# Redesigning a nanobody against a Chryseobacterium sigma-70 region 2 protein

The target was an RNA polymerase sigma-70 region 2 domain-containing protein from Chryseobacterium.

Target sequence, possibly a single domain of the protein: MTKDVLQKYTDYELCSLIQQKNKSGFDLLYDQYCCLLYGLALKSVRSPEAAVEIVTITFENAWKTIHLYNHRKMKLSVWLVIVFINSTKKYLSSKNIAYTYNPKNFPSFIFDVVQDKAS

Starting nanobody, numbered sequentially along the chain: EVQLVESGGGLVQAGGSLRLSCVASGITISNHIMAWYRQPPGNERDWVATIFDGLTFYADSVKGRFTVSRDNAKNTLYLQMNSLEPEDTATYYCWDNDKDIWGQGTLVTVSS

Modelled complex:
Amino acid sequence: MTKDVLQKYTDYELCSLIQQKNKSGFDLLYDQYCCLLYGLALKSVRSPEAAVEIVTITFENAWKTIHLYNHRKMKLSVWLVIVFINSTKKYLSSKNIAYTYNPKNFPSFIFDVVQDKAS
Amino acid sequence: EVQLVESGGGLVQAGGSLRLSCVASGITISNHIMAWYRQPPGNERDWVATIFDGLTFYADSVKGRFTVSRDNAKNTLYLQMNSLEPEDTATYYCWDNDKDIWGQGTLVTVSS
Repeated sequence: MTKDVLQKYTDYELCSLIQQKNKSGFDLLYDQYCCLLYGLALKSVRSPEAAVEIVTITFENAWKTIHLYNHRKMKLSVWLVIVFINSTKKYLSSKNIAYTYNPKNFPSFIFDVVQDKAS
Repeated sequence: EVQLVESGGGLVQAGGSLRLSCVASGITISNHIMAWYRQPPGNERDWVATIFDGLTFYADSVKGRFTVSRDNAKNTLYLQMNSLEPEDTATYYCWDNDKDIWGQGTLVTVSS
């Protein structure tokens, strides 16, 4: 029945630890979601280096704004993807990288970064 | 005054479809995180779907059957519900995350 039960923290448990400024809560958030966010970033930017930067910025922004997150009204995974979207837009703009935003492709490439081409 | 008004609920046979509407007034919802929730009789309010900037998210229980969308010109949020089951019976609520406001709810009853 529950043969493959995975150890998981609920959205409430993670949110509570992080809001208490518990460093272990931040590490758990990162461990739980870094692969998802990295995959999303890499599909869009196709650069491991840029993808790592976007993930780093996303978690920094999540840490700064987690006090605005309400676990009773939104899943943490949903909120974190929204933080990722906004962080990615800011990252690409700050680097003057042109892109098209394609939310209907989610969870595939949400941003279509303009590839270097001969004009 | 800021207001969300749901409509489109009613009685429907199992396997049927309904489309719920949530009309916003007093605010522009185009860039807001908006969601649908439902409250089955005698139970707590459960998350159904969220929409932000064209991205959509669904509870596992409704994935593939329900579609959330937004018409910015009409300032209206929609929930298209297909393949309805008796377990979908609930009062459905529209929620605006940015203003933390709820509509009054619209009742959906699914009979077998």

All structures and outcomes here were computed rather than measured, with each effect judged by comparing predicted interfaces.

## Round 1: F52H, L55W and F57Y

The binder was altered by F52H, L55W and F57Y, all in CDR2, and its predicted grip on the target loosened greatly. F52 had rested against the target's I82 and N86, L55 against I85, P103 and F106, and F57 against V78, V81 and F106. The variant could not be placed reliably on the target. Added bulk and polarity may have suited this mostly hydrophobic surface poorly, but no single substitution could be blamed.

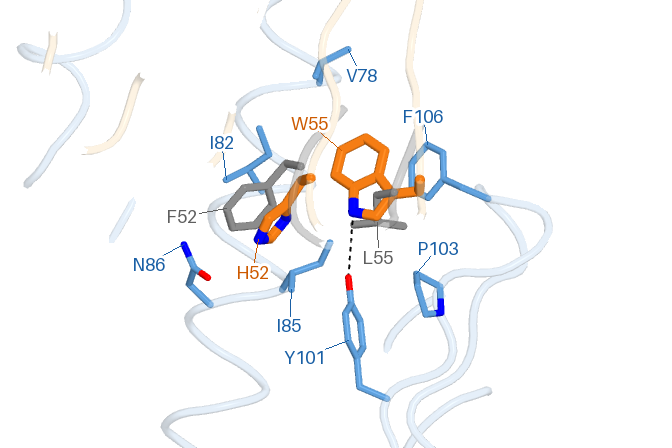
L55W and F52H near the target's I82, I85, N86, P103 and F106, with old side chains in gray, new ones in orange and target residues in blue. The close-ups each come from a single predicted structure, whose polar contacts are dashed; the description keeps to bonds found in a majority of the models.

## Round 2: F52L

Changing F52 alone to leucine made predicted binding much worse. The phenylalanine had lain against the target's I82 and N86, whereas the leucine variant had no dependable bound position. Leucine is also hydrophobic, so the loss suggested that the broad, flat shape of the ring mattered.

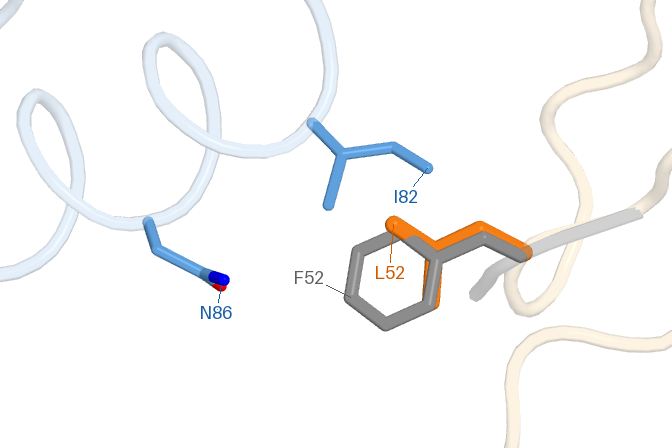
F52L laid onto the earlier design's pose, beside the target's I82 and N86.

## Round 3: F52V

The effect of F52V, judged against the baseline, was a reduction in predicted binding. Again the binding mode was uncertain, leaving no new contacts to inspect. Valine plausibly could not cover the target's I82 and N86 as the ring had, though it was unclear why it cost less than leucine.

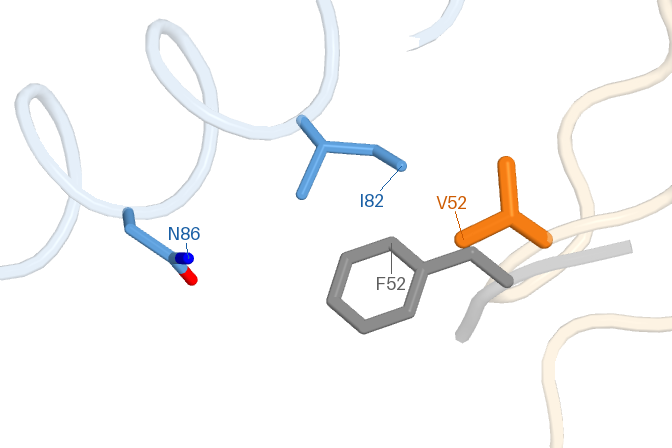
F52V with the target's I82 and N86.

## Round 4: L55H

The outcome of L55H was a large loss in modelled engagement of the target. The binder's leucine had sat among the target's I85, P103 and F106, and with histidine there, no trustworthy arrangement of the two proteins emerged. A polar ring was probably a poor match for such nonpolar neighbours.

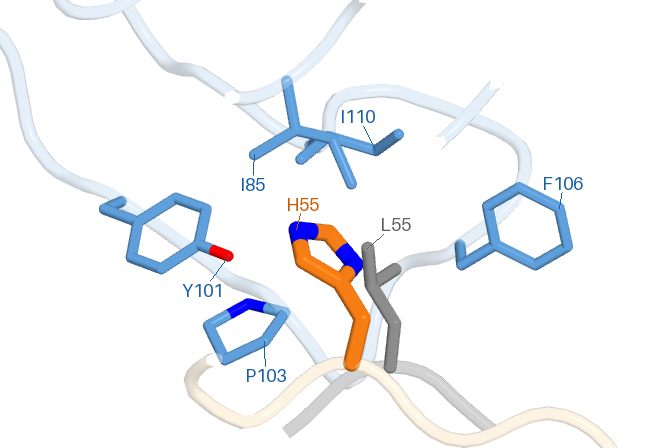
L55H among the target's I85, Y101, P103, F106 and I110.

## Round 5: D53W, F57V and W95Q

Next to the baseline, the variant carrying D53W, F57V and W95Q was predicted to bind far worse. In CDR2, D53 had formed a salt bridge with the target's K89, and had both touched the target's Y101 and hydrogen-bonded to it through the backbone. F57 had covered the target's V78, V81 and F106, while W95 in CDR3 had leaned on the target's K73.

The variant's placement was too uncertain to interpret. It gave up a negative charge and the aromatic side chains at 57 and 95 together, and any of these losses could have mattered.

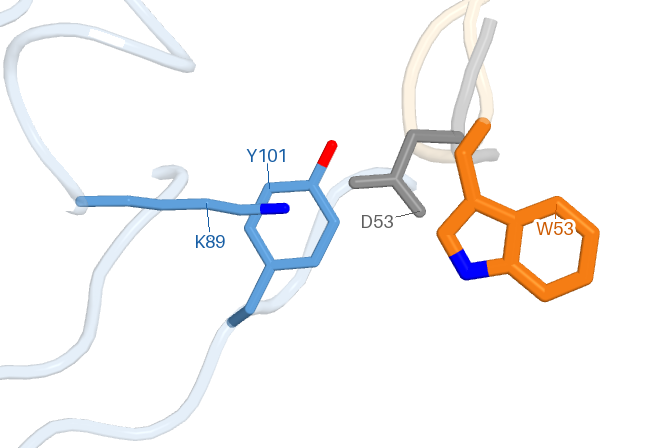
D53W laid onto the earlier design's pose, near the target's K89 and Y101.

## Round 6: I33M

There was reason to expect that I33M, in CDR1, would make binding much weaker. The isoleucine had nestled against the target's M74 and I82, but the methionine variant yielded no convincing complex. A compact, branched side chain may have fitted this spot better than a long, flexible one.

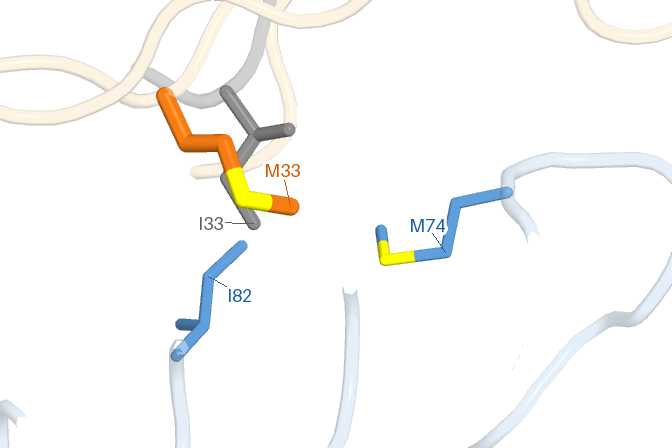
I33M beside the target's M74 and I82.

## Round 7: L55V

The binder was altered by L55V, which tightened its predicted grip considerably. Valine kept leucine's contacts with the target's I85, P103 and F106 and added I110. Nearby, the binder's D53 gained a further hydrogen bond to the target's Y101.

A shorter side chain thus touched more of the target, perhaps because it let CDR2 settle more closely into the hydrophobic patch. L55V was carried forward into the baseline.

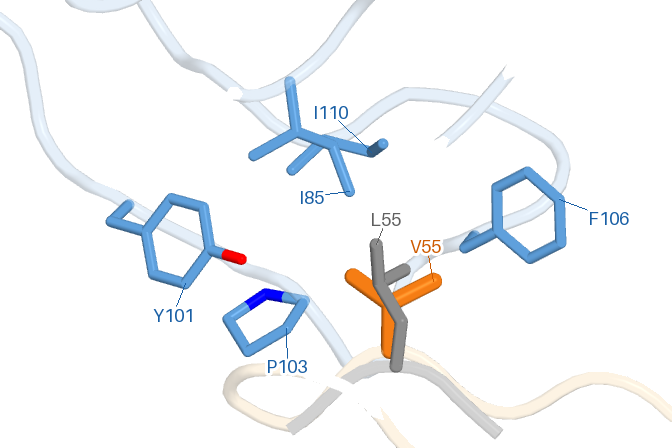
L55V among the target's I85, Y101, P103, F106 and I110.

## Round 8: F52H, V55L and D100R

With F52H, V55L and D100R together, predicted binding worsened sharply. The binder's H52 kept the target's I82 and hydrogen-bonded to N86, but lost the contact that F52 now made with I85. L55 retained only F106 from the target's hydrophobic patch. In CDR3, R100 gave up the salt bridge to the target's K73 and merely grazed L68.

The binder's W47 and T50 also lost touch with the target's V78, and its D53 lost the extra bond to Y101. Undoing the valine probably contributed, although the three effects could not be separated.

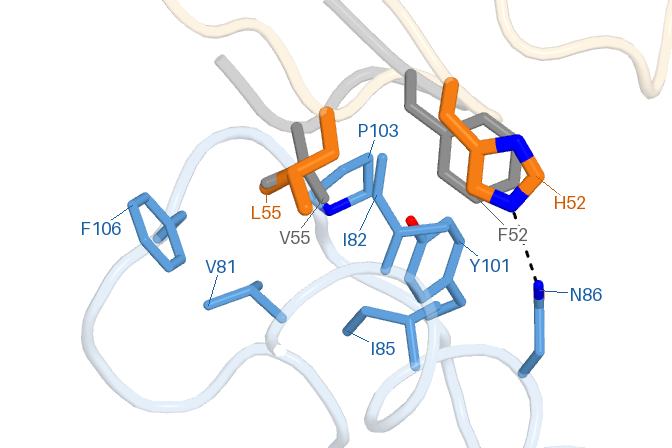
V55L and F52H near the target's I82, I85, N86, P103 and F106.

## Round 9: D100L

The effect of D100L on predicted binding was about neutral. The binder's aspartate had formed a salt bridge with the target's K73, while leucine made no lasting contact. The bridge apparently added little, as can happen when water competes for both charges. The baseline kept D100.

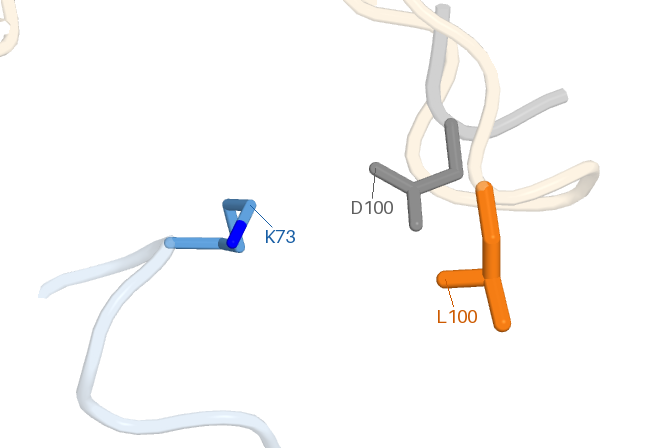
D100L with the target's K73.

## Round 10: F52S

The outcome of F52S was a loss in modelled engagement. Of the target's I82, I85 and N86, all touched by the phenylalanine, serine reached only I82. The binder's T50 also lost the target's V78, and its V55 lost I110. This suggested that the ring helped seat the rest of CDR2 as well as making contacts of its own.

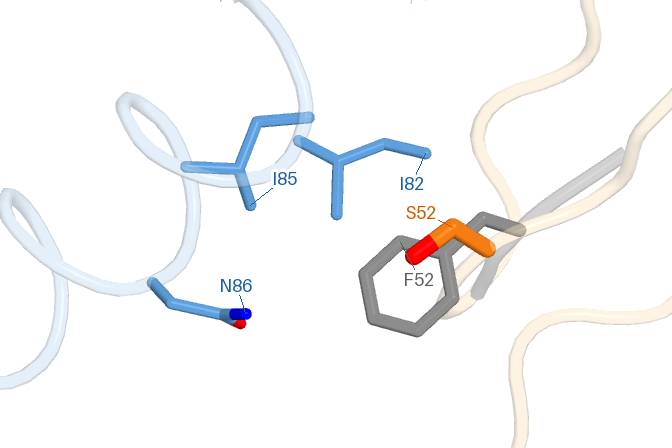
F52S beside the target's I82, I85 and N86.

## Round 11: F57S

Next to the baseline, the F57S variant was predicted to bind far worse. In the baseline, the binder's F57 spanned the target's V78, V81, I82 and F106. With serine, the nanobody had no well-defined position on the target, probably because a small polar side chain left that hydrophobic surface uncovered.

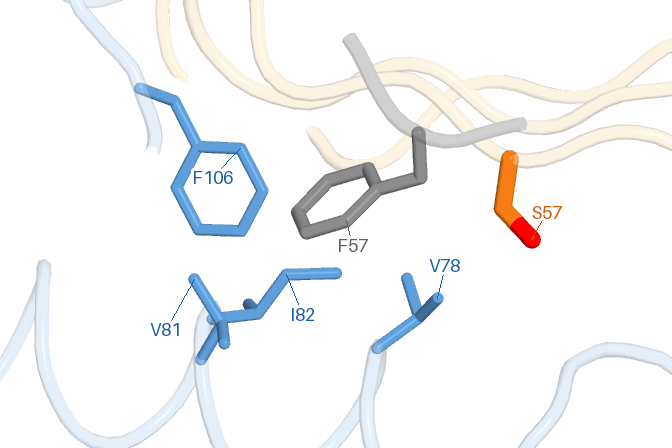
F57S near the target's V78, V81, I82 and F106.

## Round 12: N31D, I33A and V55L

The combination of N31D, I33A and V55L was expected to make binding much weaker. Position 31 in CDR1 had no stable contact as either asparagine or aspartate. A33 only brushed the target's M74 and I82, where isoleucine had fitted closely. L55 kept the target's I85, P103 and F106 but lost I110, and the binder's D53 again lost its extra bond to Y101.

The changes around 55 mirrored round 7 in reverse, so that substitution likely explained some of the loss. Thinner contact at 33 may have added to it.

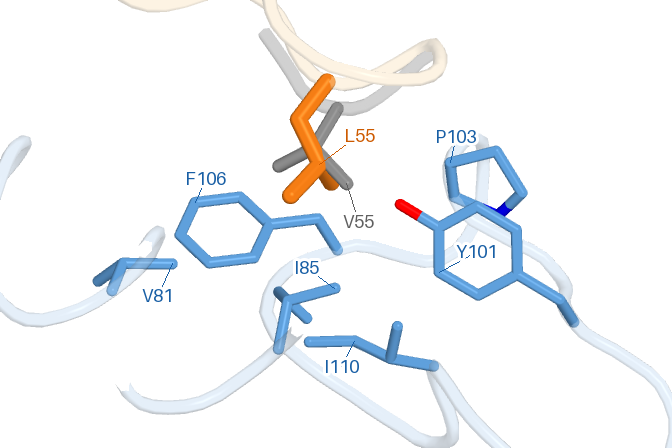
V55L among the target's V81, I85, Y101, P103, F106 and I110.

## Round 13: D53P, F57D and D100I

The binder was altered by D53P, F57D and D100I, and its predicted grip loosened greatly. No reliable complex was obtained. Proline at 53 could not pair with the target's K89, and its rigid backbone may have disturbed the bonding to Y101. Aspartate at 57 brought a charge to the spot facing the target's V78, V81, I82 and F106.

Isoleucine at 100 removed the bridge to the target's K73. Since leucine had been tolerated there, the CDR2 substitutions were the likelier causes.

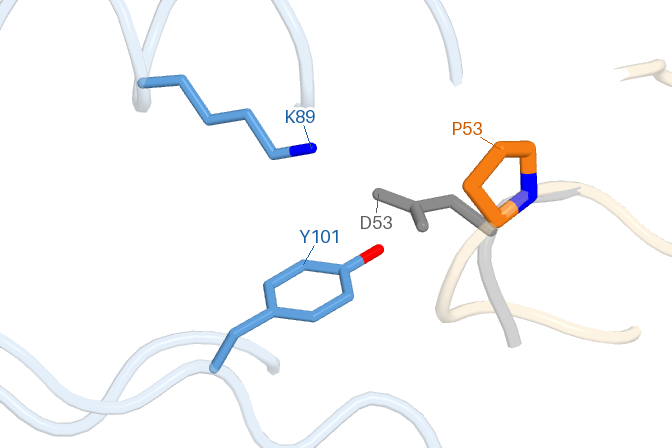
D53P laid onto the earlier design's pose, near the target's K89 and Y101.

## Round 14: W95Y

With W95Y in CDR3, predicted binding improved. Tryptophan had simply lain against the target's K73, while tyrosine kept that contact and added a hydrogen bond to the same residue. Lysine has a hydrocarbon stem and a charged tip, so a ring bearing a hydroxyl may suit it particularly well. W95Y joined L55V in the baseline.

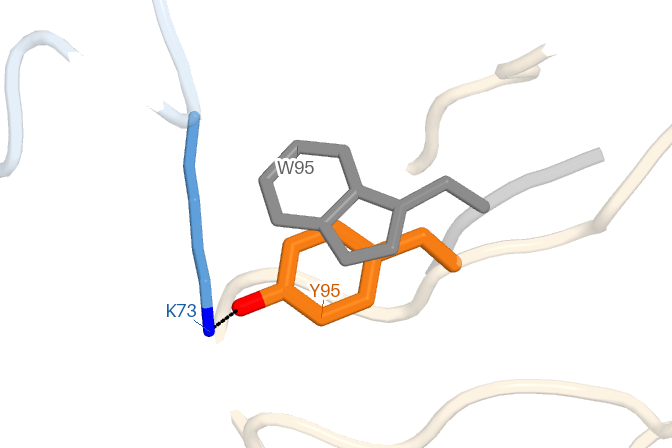
W95Y with the target's K73.

## Round 15: F52W, G54M and N97W

The joint effect of F52W, G54M and N97W was a large reduction in predicted binding. The binder's F52 had covered the target's I82, I85 and N86. G54 in CDR2 had only skimmed the target's P103, and N97 in CDR3 had made slight contact with K73 and M74.

The variant could not be positioned with any certainty. All three substitutions added bulk, and replacing glycine may also have strained the CDR2 turn, but the cause remained unresolved.

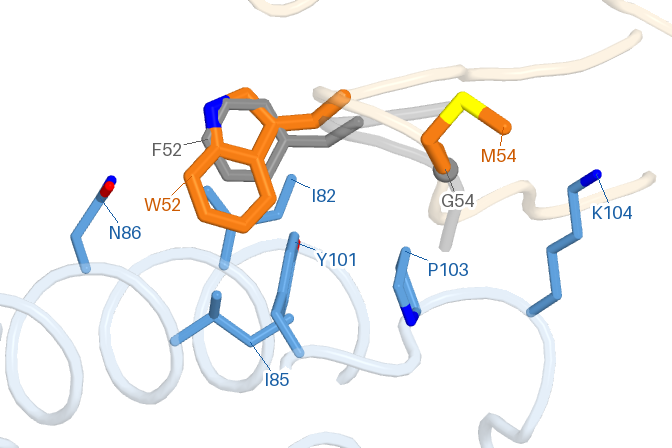
F52W and G54M near the target's I82, I85, N86, Y101, P103 and K104.

## Round 16: F52Y, D53E and N97Y

The outcome of F52Y, D53E and N97Y was an improvement in modelled engagement. The binder's Y52 preserved the ring's contacts with the target's I82, I85 and N86 and added a hydrogen bond to N86. E53 kept the salt bridge to the target's K89, along with the contact and backbone hydrogen bond to Y101, but lacked the extra bond that D53 had made there.

The contacts changed most at binder position 97. Where asparagine had hardly reached the target, tyrosine lay against N70, K73 and M74 and hydrogen-bonded to the backbone of L68 and N70. Either new tyrosine could plausibly have helped, but none of the substitutions was tried alone. All three entered the baseline.

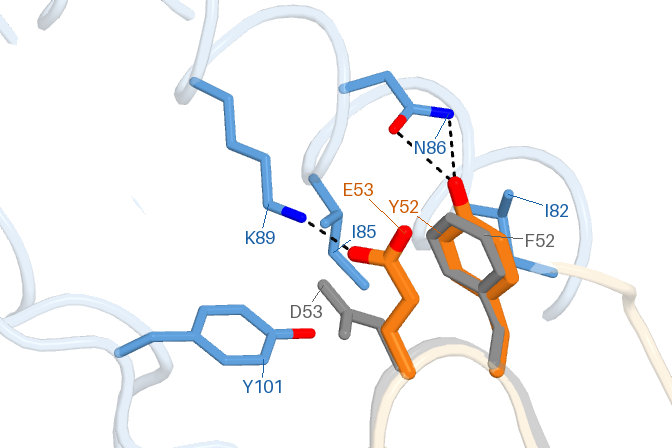
F52Y and D53E near the target's I82, I85, N86, K89 and Y101.

## Round 17: F57L

Next to the baseline, the F57L variant was predicted to bind far worse. Leucine touched the same target residues as phenylalanine, V78, V81 and F106, so the contacts did not explain the drop. As with serine, the missing aromatic ring may have been the problem, since it offered a broader surface and could interact with the ring of the target's F106.

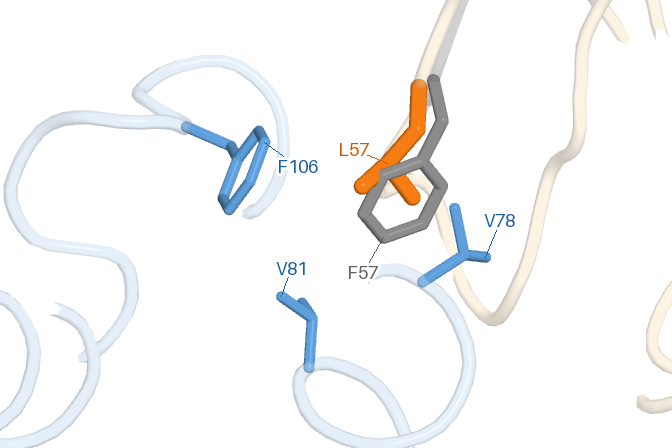
F57L beside the target's V78, V81 and F106.

## Round 18: V55I

There was reason to expect that V55I would make binding weaker. Isoleucine met the same target residues as valine, I85, P103, F106 and I110. The binder's Y95 even regained its hydrogen bond to the target's K73, which the current baseline lacked. The contacts therefore gave no explanation, though a snug site would fit valine's advantage over both isoleucine and leucine. V55 stayed.

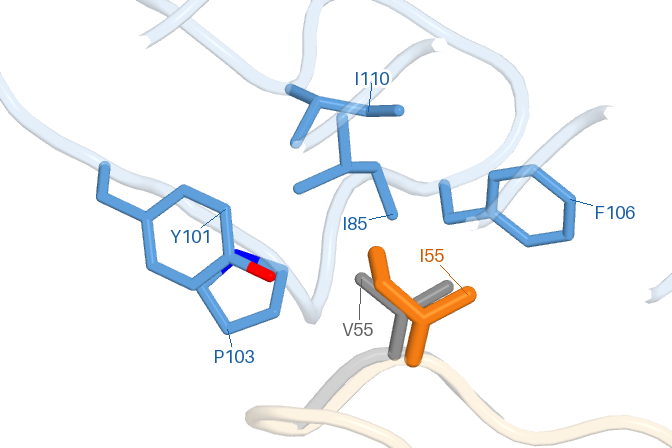
V55I among the target's I85, Y101, P103, F106 and I110.

## The final design

The best design overall came from round 16 and carried F52Y, D53E, L55V, W95Y and N97Y. It was predicted to bind far better than the starting nanobody, and its interface was modelled with confidence.

Final sequence: EVQLVESGGGLVQAGGSLRLSCVASGITISNHIMAWYRQPPGNERDWVATIYEGVTFYADSVKGRFTVSRDNAKNTLYLQMNSLEPEDTATYYCYDYDKDIWGQGTLVTVSS

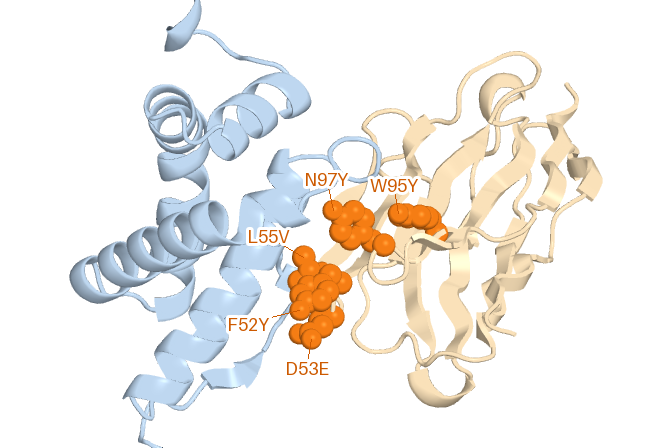
The whole final complex, with the target in pale blue, the binder in pale orange and the side chains that differ from the start as orange spheres.

## What this target wants from a binder

The predictions favored a close hydrophobic fit between CDR2 and the surface formed by the target's helical V78, V81, I82 and I85, together with P103, F106 and I110. On the binder, that meant a small, branched valine at 55, phenylalanine at 57, and phenylalanine or tyrosine at 52, where tyrosine could also bond to the target's N86. The binder's I33, W47 and T50 extended this contact, and isoleucine was strongly preferred to methionine at 33.

At the polar edges, the favored designs kept an acidic residue at binder position 53, facing the target's K89, although that position was never changed alone. Around the target's loop from L68 to M74, they favored tyrosine at binder position 95 and, as part of a combination, at 97. The framework residues Y37 and W102 also met the target's K73, while the salt bridge from the binder's D100 appeared dispensable.

The predictions argued against replacing the rings at 52 and 57 with aliphatic or small polar side chains, and against larger or polar residues at 55. Keeping a position hydrophobic was not enough for this target, and side-chain shape seemed to matter even when the same residues remained in contact.